Fitting a nanobody to the sheet face of an HPr protein

A beta-sheet face offers a binder little to grip. At this site on an HPr family phosphocarrier protein from Lacrimispora indolis, small and branched hydrophobic side chains lie among asparagines and charged residues. The chemical problem is to cover the nonpolar patches closely without stranding polar groups away from both water and a partner. Every structure and outcome here comes from computation, with no experiment behind it.

Target sequence: MEAFNFKVRVPVGIHVRNALLLSQKTVHYQSNIALHKGNRVANAKKLMDIMILRVRCGDEILFIMEGPDEKEMLNGVREFCEKNL

Starting nanobody: EVQLVESGGGLVQPGGSLRLSCVGSGRTEIISSMGWYRQAPGQEPEFLARISRGGRTVYADSVKGRFTISRDLAKSTVYLQMDYLKPEDTAVYYCNALNMRYITSAWGQGTQVTVSS

Co-folded model of the target and the binder:
Amino acid sequence: MEAFNFKVRVPVGIHVRNALLLSQKTVHYQSNIALHKGNRVANAKKLMDIMILRVRCGDEILFIMEGPDEKEMLNGVREFCEKNL
Amino acid sequence: EVQLVESGGGLVQPGGSLRLSCVGSGRTEIISSMGWYRQAPGQEPEFLARISRGGRTVYADSVKGRFTISRDLAKSTVYLQMDYLKPEDTAVYYCNALNMRYITSAWGQGTQVTVSS
Repeated sequence: MEAFNFKVRVPVGIHVRNALLLSQKTVHYQSNIALHKGNRVANAKKLMDIMILRVRCGDEILFIMEGPDEKEMLNGVREFCEKNL
Repeated sequence: EVQLVESGGGLVQPGGSLRLSCVGSGRTEIISSMGWYRQAPGQEPEFLARISRGGRTVYADSVKGRFTISRDLAKSTVYLQMDYLKPEDTAVYYCNALNMRYITSAWGQGTQVTVSS
């Protein structure tokens, strides 16, 4: 199990374009990934699940990753967030 | 299908300790990890700690070194040992169980922790 906290910096928050890019990044890996905002959880491989969270600029989010390539997924997700969120 | 019940909350003086327990029941075989969150009035819930079925732990920076998560797999129970408690630790503490295959979670009803003189 790997976990990664991130504070969203992009003014638009997570909306359709960057949510799609996030889901396309995460489906590359075999591991499962949950995205938490507050007490809500989404499958970060599913665009609609990510969109329903309504993540905004300044929100704290938590990724939990579990599977055979979870360390590689962590590195990829961390890089994605730093460059795009 | 999974029910969670927290216990062990209460009133404690600053610098004191508490041990919270969370007992899972129902379809506990589907639980991938269990964790603790807290929520103070007017704030978003805050992640504290999580332990996987394999025993791997993750802590929020805010509680690292003061809080310890542990489990008893046979009892489907997770514990949170909280040491050196401060007034800012006052909150309702919630247990969470996560299924990583379907990305679903269950929550307990919470236990109040109050740290004051």

Residues are numbered sequentially along each chain, not by an antibody scheme. All swaps are in the nanobody, and residues of the target are marked as such. At the start, CDR3 lies across the strands, CDR2 sits by the target's N-terminus, and framework residues reach target His36, Gly38, Asn39 and Leu62.

Round 1. The pair p.Leu98Ser + p.Ile103Leu scores far below the starting design. In CDR3, Leu98 had rested on target Ile64, and Ile103 on target Ala34, Ala42 and Asn43. The variant has no reliable pose. Serine gives up hydrophobic bulk and leucine moves a branch point, so either could spoil the fit. The starting design stays.

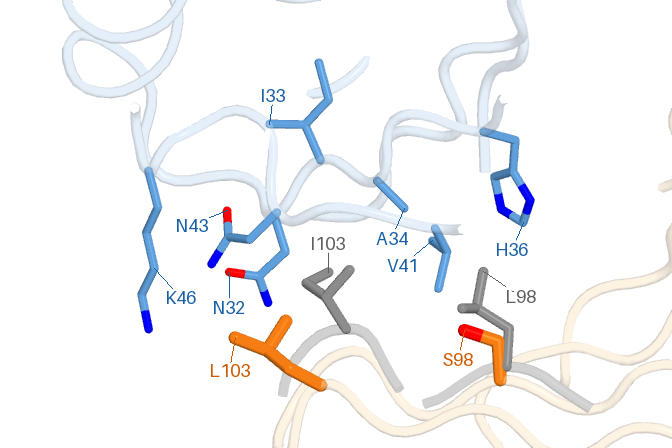
The swaps p.Leu98Ser + p.Ile103Leu, laid onto the earlier pose near target Ala34, His36, Val41 and Asn43, with old side chains gray, new ones orange and target residues blue. Throughout, dashed lines are the polar contacts of just the one model drawn; the text follows the consensus of the predictions, so the two can differ.

Round 2. On its own, p.Ser52Asn in CDR2 is predicted to improve binding. Serine lay against target Met1. Asparagine keeps that contact and adds a hydrogen bond to target Glu66, probably because its amide reaches farther than a hydroxyl. The gain comes even though nanobody Arg56 loses its salt bridge to target Glu2. This becomes the best design so far.

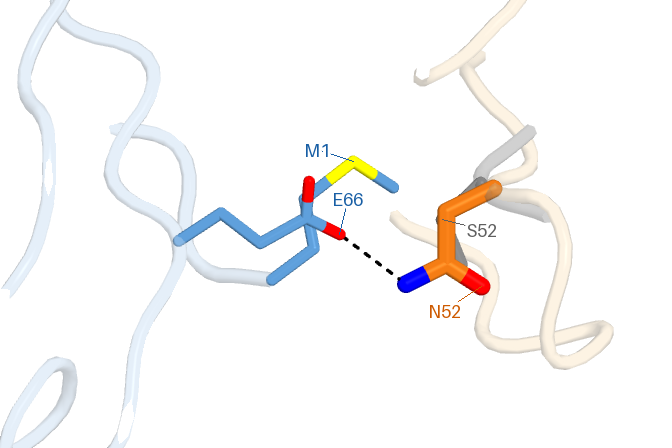
The swap p.Ser52Asn with target Met1 and Glu66.

Round 3. With p.Ser32Leu + p.Leu98Thr + p.Ile103Leu + p.Thr104Glu, the design scores far below the best so far and is set aside. No dependable pose emerges. Ser32 and Thr104 had only grazed the target, whereas Leu98 covered target Ala34 and Ile64, and Ile103 shared the Ala34 patch. Disturbing those two hydrophobic residues again is the likelier cause, though the swaps cannot be separated.

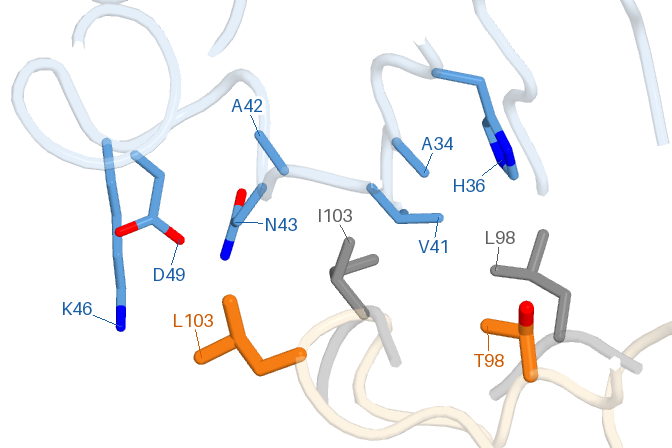
The swaps p.Leu98Thr and p.Ile103Leu near target Ala34, His36, Val41, Ala42 and Asn43.

Round 4. The set p.Asn52Ser + p.Arg56Glu + p.Asn99Asp + p.Thr104Pro is predicted to impair binding severely and is dropped. The model cannot place it with confidence. Serine undoes the gain of round 2, and glutamate puts negative charge where Arg56 paired with target Glu70. Asn99 and Thr104 made little or no contact, but a new charge and a proline could also reshape CDR3.

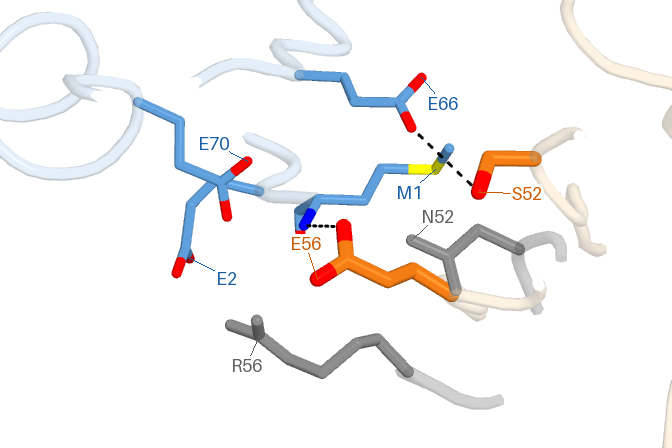
The swaps p.Asn52Ser and p.Arg56Glu with target Met1, Glu2, Glu66 and Glu70.

Round 5. The single swap p.Met100Phe scores below the best design so far. Met100 in CDR3 spreads over target Asn32, Ile33, Ala34, Ile64, Met65 and Glu66, and its backbone hydrogen-bonds to that Asn32. Phenylalanine keeps most of the packing but loses the bond and target Met65, while nanobody Ile103 leaves target Ala34. Nanobody Phe47 and Asn52 gain some packing, yet a rigid ring seems to fit less well than a flexible chain. Methionine stays.

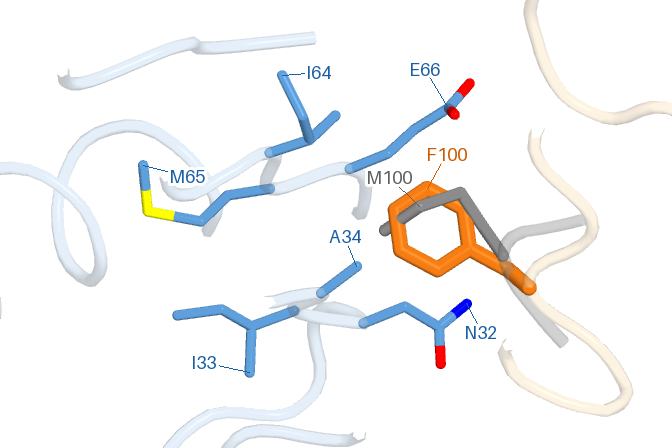
The swap p.Met100Phe among target Asn32, Ile33, Ala34, Ile64, Met65 and Glu66.

Round 6. At the same position, p.Met100Arg scores far below the best design so far and is discarded. No credible pose remains. Arginine is long and flexible too, but it brings a charge to a largely nonpolar spot. The cost of shedding its water plausibly outweighs any attraction to target Glu66.

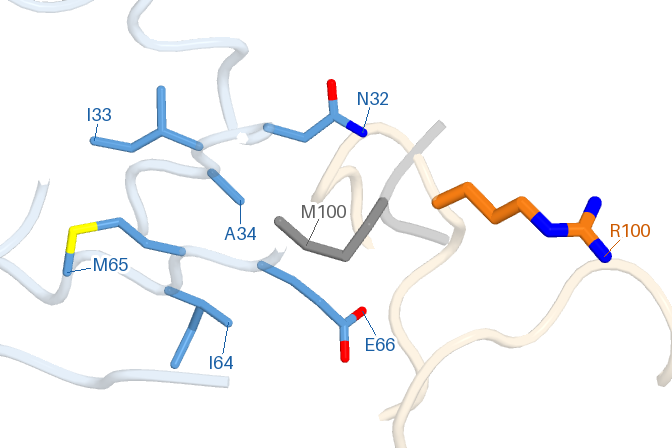
The swap p.Met100Arg, laid onto the earlier pose beside target Asn32, Ala34, Ile64 and Glu66.

Round 7. Together, p.Ile30Arg + p.Asn52Ser + p.Arg56Ser + p.Met100Ala are predicted to impair binding greatly, and none is kept. Of methionine's broad footprint, Ala100 retains only the contact with target Glu66. Ser52 loses the hydrogen bond to that glutamate, Ser56 gives up the salt bridge to target Glu70, and position 30 makes no steady contact in either form. Given the earlier single swaps, positions 100 and 52 are the main suspects.

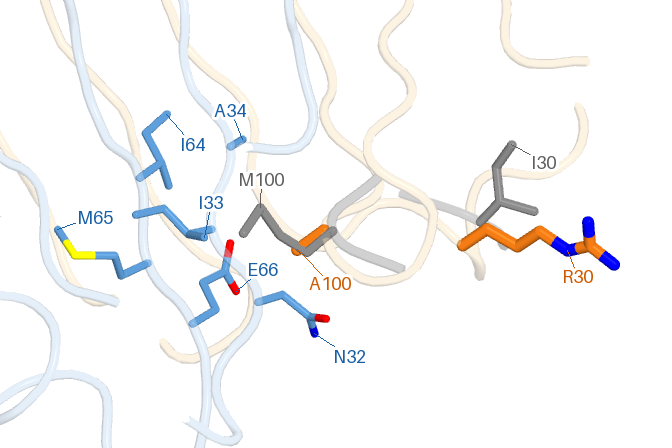
The swaps p.Met100Ala and p.Ile30Arg, with target Asn32, Ile33, Ala34, Ile64, Met65 and Glu66.

Round 8. The variant p.Ser32Phe + p.Arg50Gln + p.Thr57Arg + p.Arg101Lys scores below the best design so far, which stands. Gln50 lies on target Met1 and Ile64 as arginine did, and Lys101 still just brushes target Asn32. Positions 32 and 57 lose only faint contacts with target Glu66 and Met1, respectively. These small differences do not explain the decline.

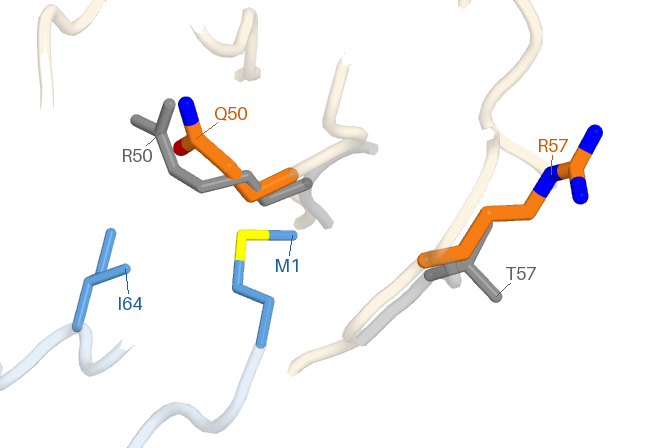
The swaps p.Arg50Gln and p.Thr57Arg with target Met1 and Ile64.

Round 9. A large predicted loss of binding follows p.Arg50Leu + p.Val58Ser, both in CDR2, so neither carries forward. Leu50 preserves the contacts with target Met1 and Ile64. Val58 had covered target Met1 and Ala3, but serine hardly reaches Ala3. Nanobody Ser33 picks up target Met1, while framework Trp107 loses a hydrogen bond to the backbone of target Asn39. Thinner hydrophobic cover at 58 is a plausible cause, though it is not tested alone.

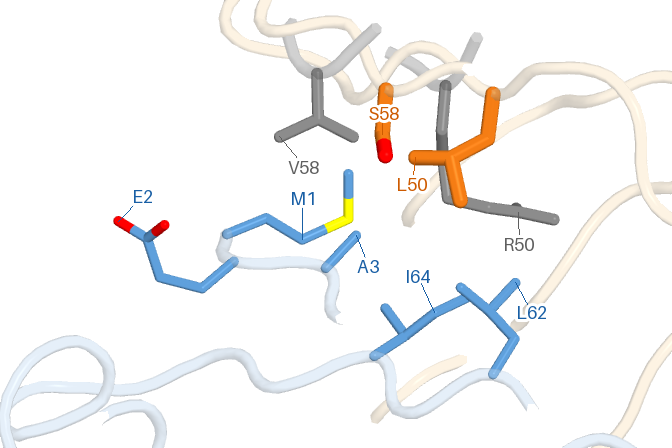
The swaps p.Arg50Leu + p.Val58Ser with target Met1, Glu2, Ala3, Leu62 and Ile64.

Round 10. The pair p.Arg56Ser + p.Ser105Asn scores above the best design so far and replaces it. Ser56 only skims target Met1, giving up the salt bridge to target Glu70 but also ending a close approach to the like-charged target Lys71. In CDR3, Asn105 settles on target Val41, which serine scarcely reached, and nanobody Ile103 joins it there. Either swap may supply the gain, but the salt bridge is evidently dispensable.

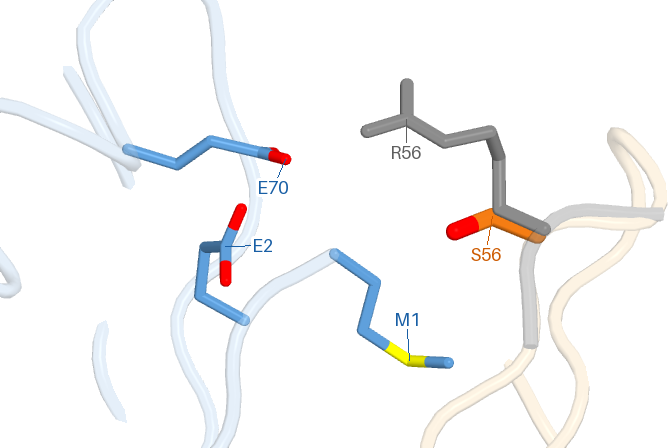
The swap p.Arg56Ser with target Met1, Glu2 and Glu70.

Round 11. Combining p.Asn52Trp + p.Val58Met + p.Ile103Met + p.Asn105Val is predicted to impair binding sharply, and the set is dropped. No trustworthy pose is found. All four original residues touched the target: Asn52 and Val58 around its Met1, and Ile103 and Asn105 around its Val41. Tryptophan may be too bulky to stand in for the amide that bonded to target Glu66, but no single swap can be blamed.

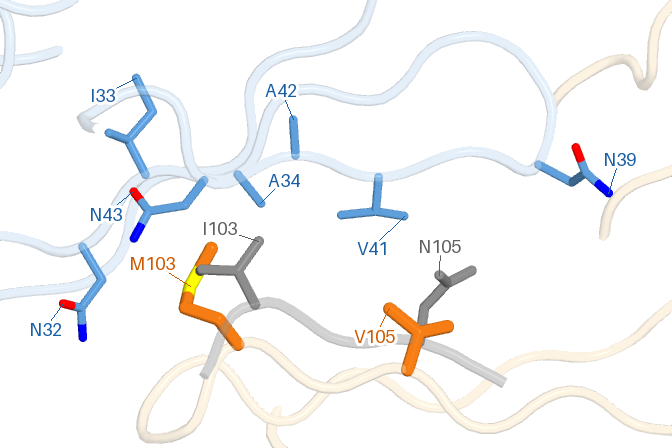
The swaps p.Ile103Met and p.Asn105Val near target Ala34, Asn39, Val41, Ala42 and Asn43.

Round 12. With p.Gly54Ser + p.Thr104Trp, the design scores about level with the best so far and does not replace it. Position 54 in CDR2 has no lasting target contact either way. Trp104, for all its size, only grazes target Val41, as threonine did.

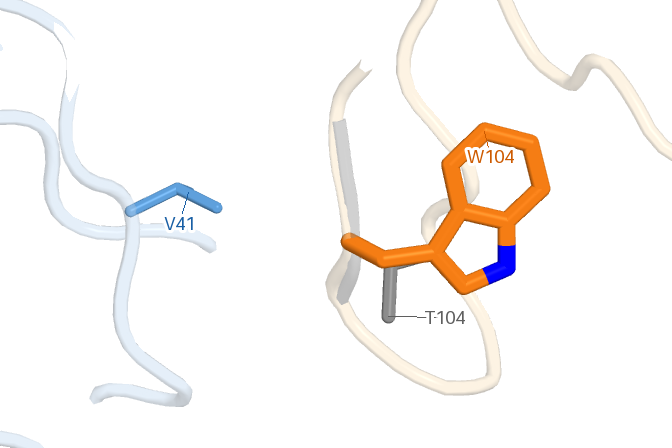
The swap p.Thr104Trp beside target Val41.

Round 13. Taken alone, p.Thr104Trp leaves predicted binding essentially unchanged, and threonine stays. The contact with target Val41 is again marginal. This side chain probably points mostly away from the target, where extra hydrophobic surface has nothing to cover.

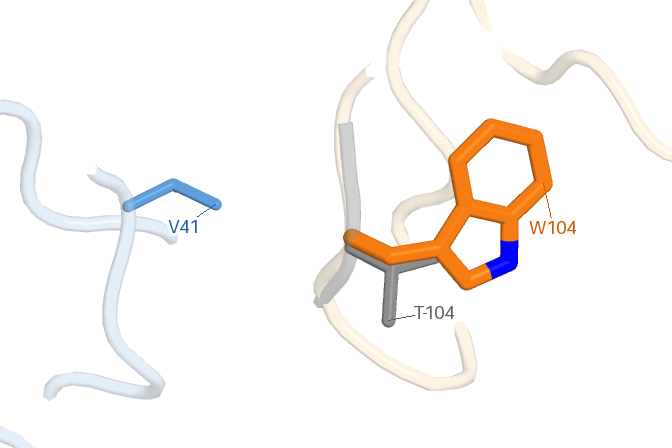
Target Val41 and the swap p.Thr104Trp.

Round 14. The set p.Arg50Met + p.Asn96Thr + p.Ile103Ser + p.Asn105Asp scores far below the best design so far and is abandoned. The nanobody shifts on the sheet. Ser103 trades isoleucine's whole patch for a faint touch on target Val41, Asp105 and Thr96 have no steady contact, and Met50 keeps only target Met1. Nanobody Phe47 moves onto target Ile64, but Tyr37, Leu98 and Met100 each lose some packing. Making the CDR3 contact surface more polar may be what unseats it.

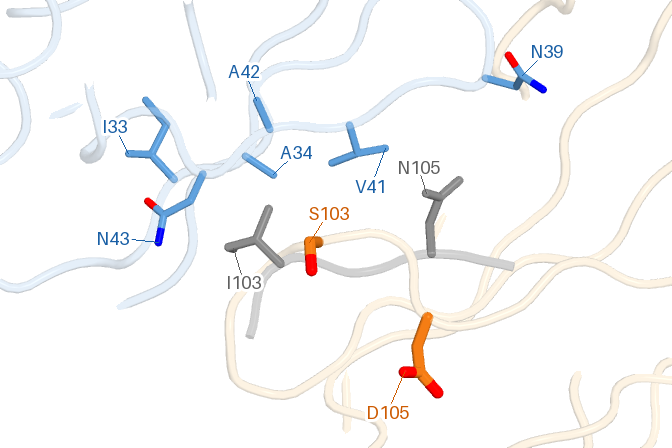
The swaps p.Ile103Ser and p.Asn105Asp with target Ala34, Asn39, Val41, Ala42 and Asn43.

Round 15. Predicted binding holds roughly steady with p.Arg50Gly + p.Ile103Met, and the best design so far remains. Glycine gives up target Ile64 and nearly all contact with target Met1. Met103 still covers target Ala34, Ala42 and Asn43, though not Val41. Nanobody Leu98 and Met100 lose some packing, while Phe47 gains target Ala3. Arg50 thus appears less important than its contacts suggest, and methionine can serve at 103 in this setting.

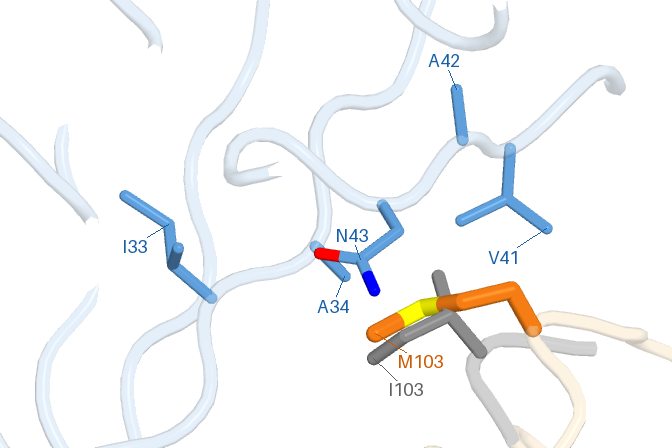
The swap p.Ile103Met with target Ile33, Ala34, Val41, Ala42 and Asn43.

Round 16. The set p.Ile30Arg + p.Met34Leu + p.Gly54Ser + p.Asn105Gln is predicted to improve binding, and all four swaps carry forward. Positions 30, 34 and 54 have no steady target contact before or after. Gln105, one methylene longer than asparagine, stays on target Val41 and adds a hydrogen bond to the backbone of target Asn39, while nanobody Ile103 releases Val41. That bond is the most visible explanation, although the other swaps could help by shaping the loops.

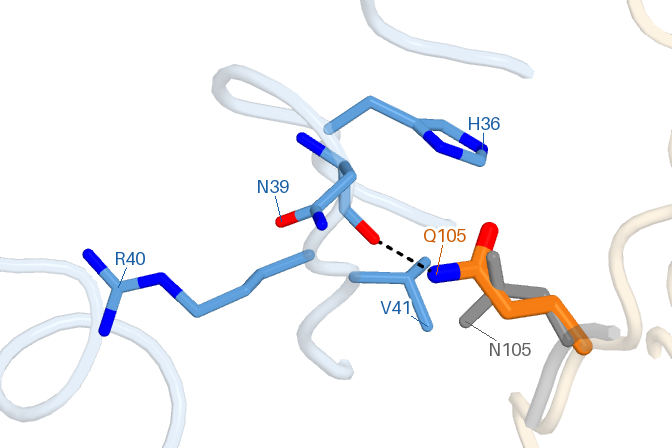
The swap p.Asn105Gln with target His36, Asn39, Arg40 and Val41.

Round 17. The variant p.Ser33Asp + p.Arg50Ser + p.Ile51Val + p.Ser56Thr scores about even with the best design so far and is not adopted. Asp33 sits near the like-charged target Glu66, Ser50 keeps target Met1 but loses Ile64, and positions 51 and 56 still only brush that Met1. Nanobody Leu98 leaves target Ala34. Possibly in compensation, nanobody Tyr37 gains a hydrogen bond to target His36, and Ile103 regains target Val41.

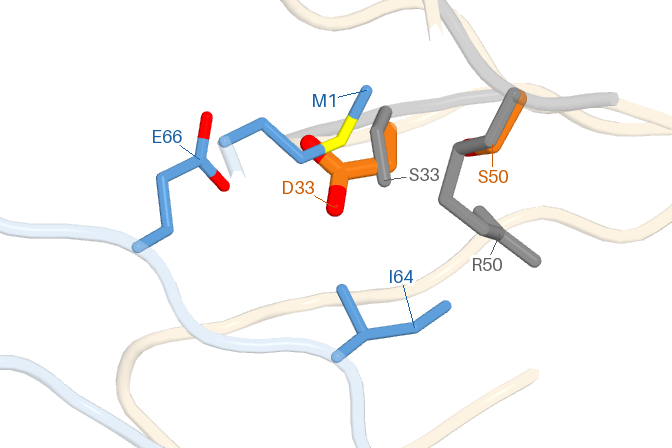
The swaps p.Ser33Asp and p.Arg50Ser with target Met1, Ile64 and Glu66.

Round 18. The pair p.Leu98His + p.Ile103Leu scores far below the best design so far and is discarded. Leu98 lay on target Ala34, His36 and Ile64, whereas histidine loses Ile64 and makes only glancing contacts. Leu103 exchanges target Ala42 for Val41. The hydrogen bonds from nanobody Met100 to target Asn32 and from Trp107 to target Asn39 also vanish, as does Pro45's contact with target Gly38. This suggests that a poor central fit loosens the edges too.

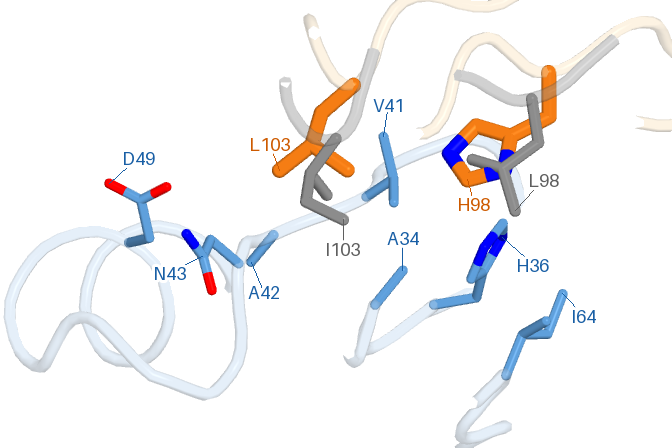
The swaps p.Leu98His + p.Ile103Leu with target Ala34, His36, Val41, Ala42, Asn43 and Ile64.

The best design overall comes from round 16. It scores far above the start, has a confidently modelled interface, and carries p.Ile30Arg + p.Met34Leu + p.Ser52Asn + p.Gly54Ser + p.Arg56Ser + p.Ser105Gln.

Final nanobody: EVQLVESGGGLVQPGGSLRLSCVGSGRTERISSLGWYRQAPGQEPEFLARINRSGSTVYADSVKGRFTISRDLAKSTVYLQMDYLKPEDTAVYYCNALNMRYITQAWGQGTQVTVSS

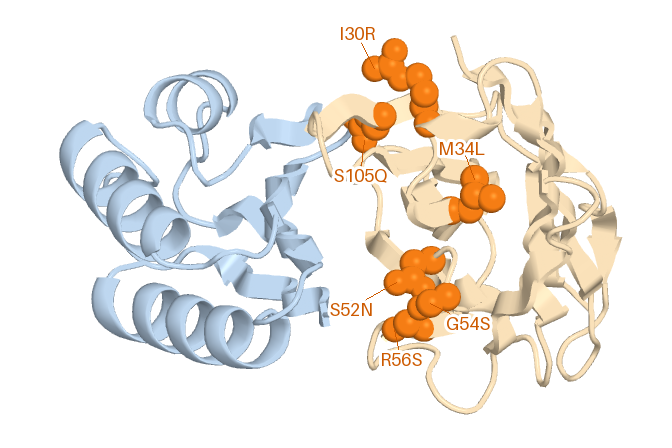
The whole final complex, with the target pale blue, the nanobody pale orange and side chains that differ from the start as orange spheres.

For this target, the predictions favor a hydrophobic CDR3 surface over target Ala34 and Ile64. Nanobody position 100 has the clearest preference, with flexible, uncharged methionine outdoing both phenylalanine and arginine. Leu98 and Ile103 flank it, and methionine is tolerated at 103 in one combination. Every variant with a more polar residue at 98 fares badly, but each also carries Leu103, so those effects remain entangled. Val58 over the target's N-terminus also looks worth keeping, while framework Pro45, Phe47 and Trp107 cover target Gly38, Leu62 and Asn39.

At the rim, the predictions favor neutral amides long enough to reach a partner: Asn52 for target Glu66 and, on less direct evidence, Gln105 for the backbone of target Asn39. Neither Arg50 nor Arg56 appears essential, and added bulk at 104 brings no predicted gain. The changes to avoid are a charge or a rigid ring at 100, small or polar residues in the hydrophobic center, and loss of the amide at 52.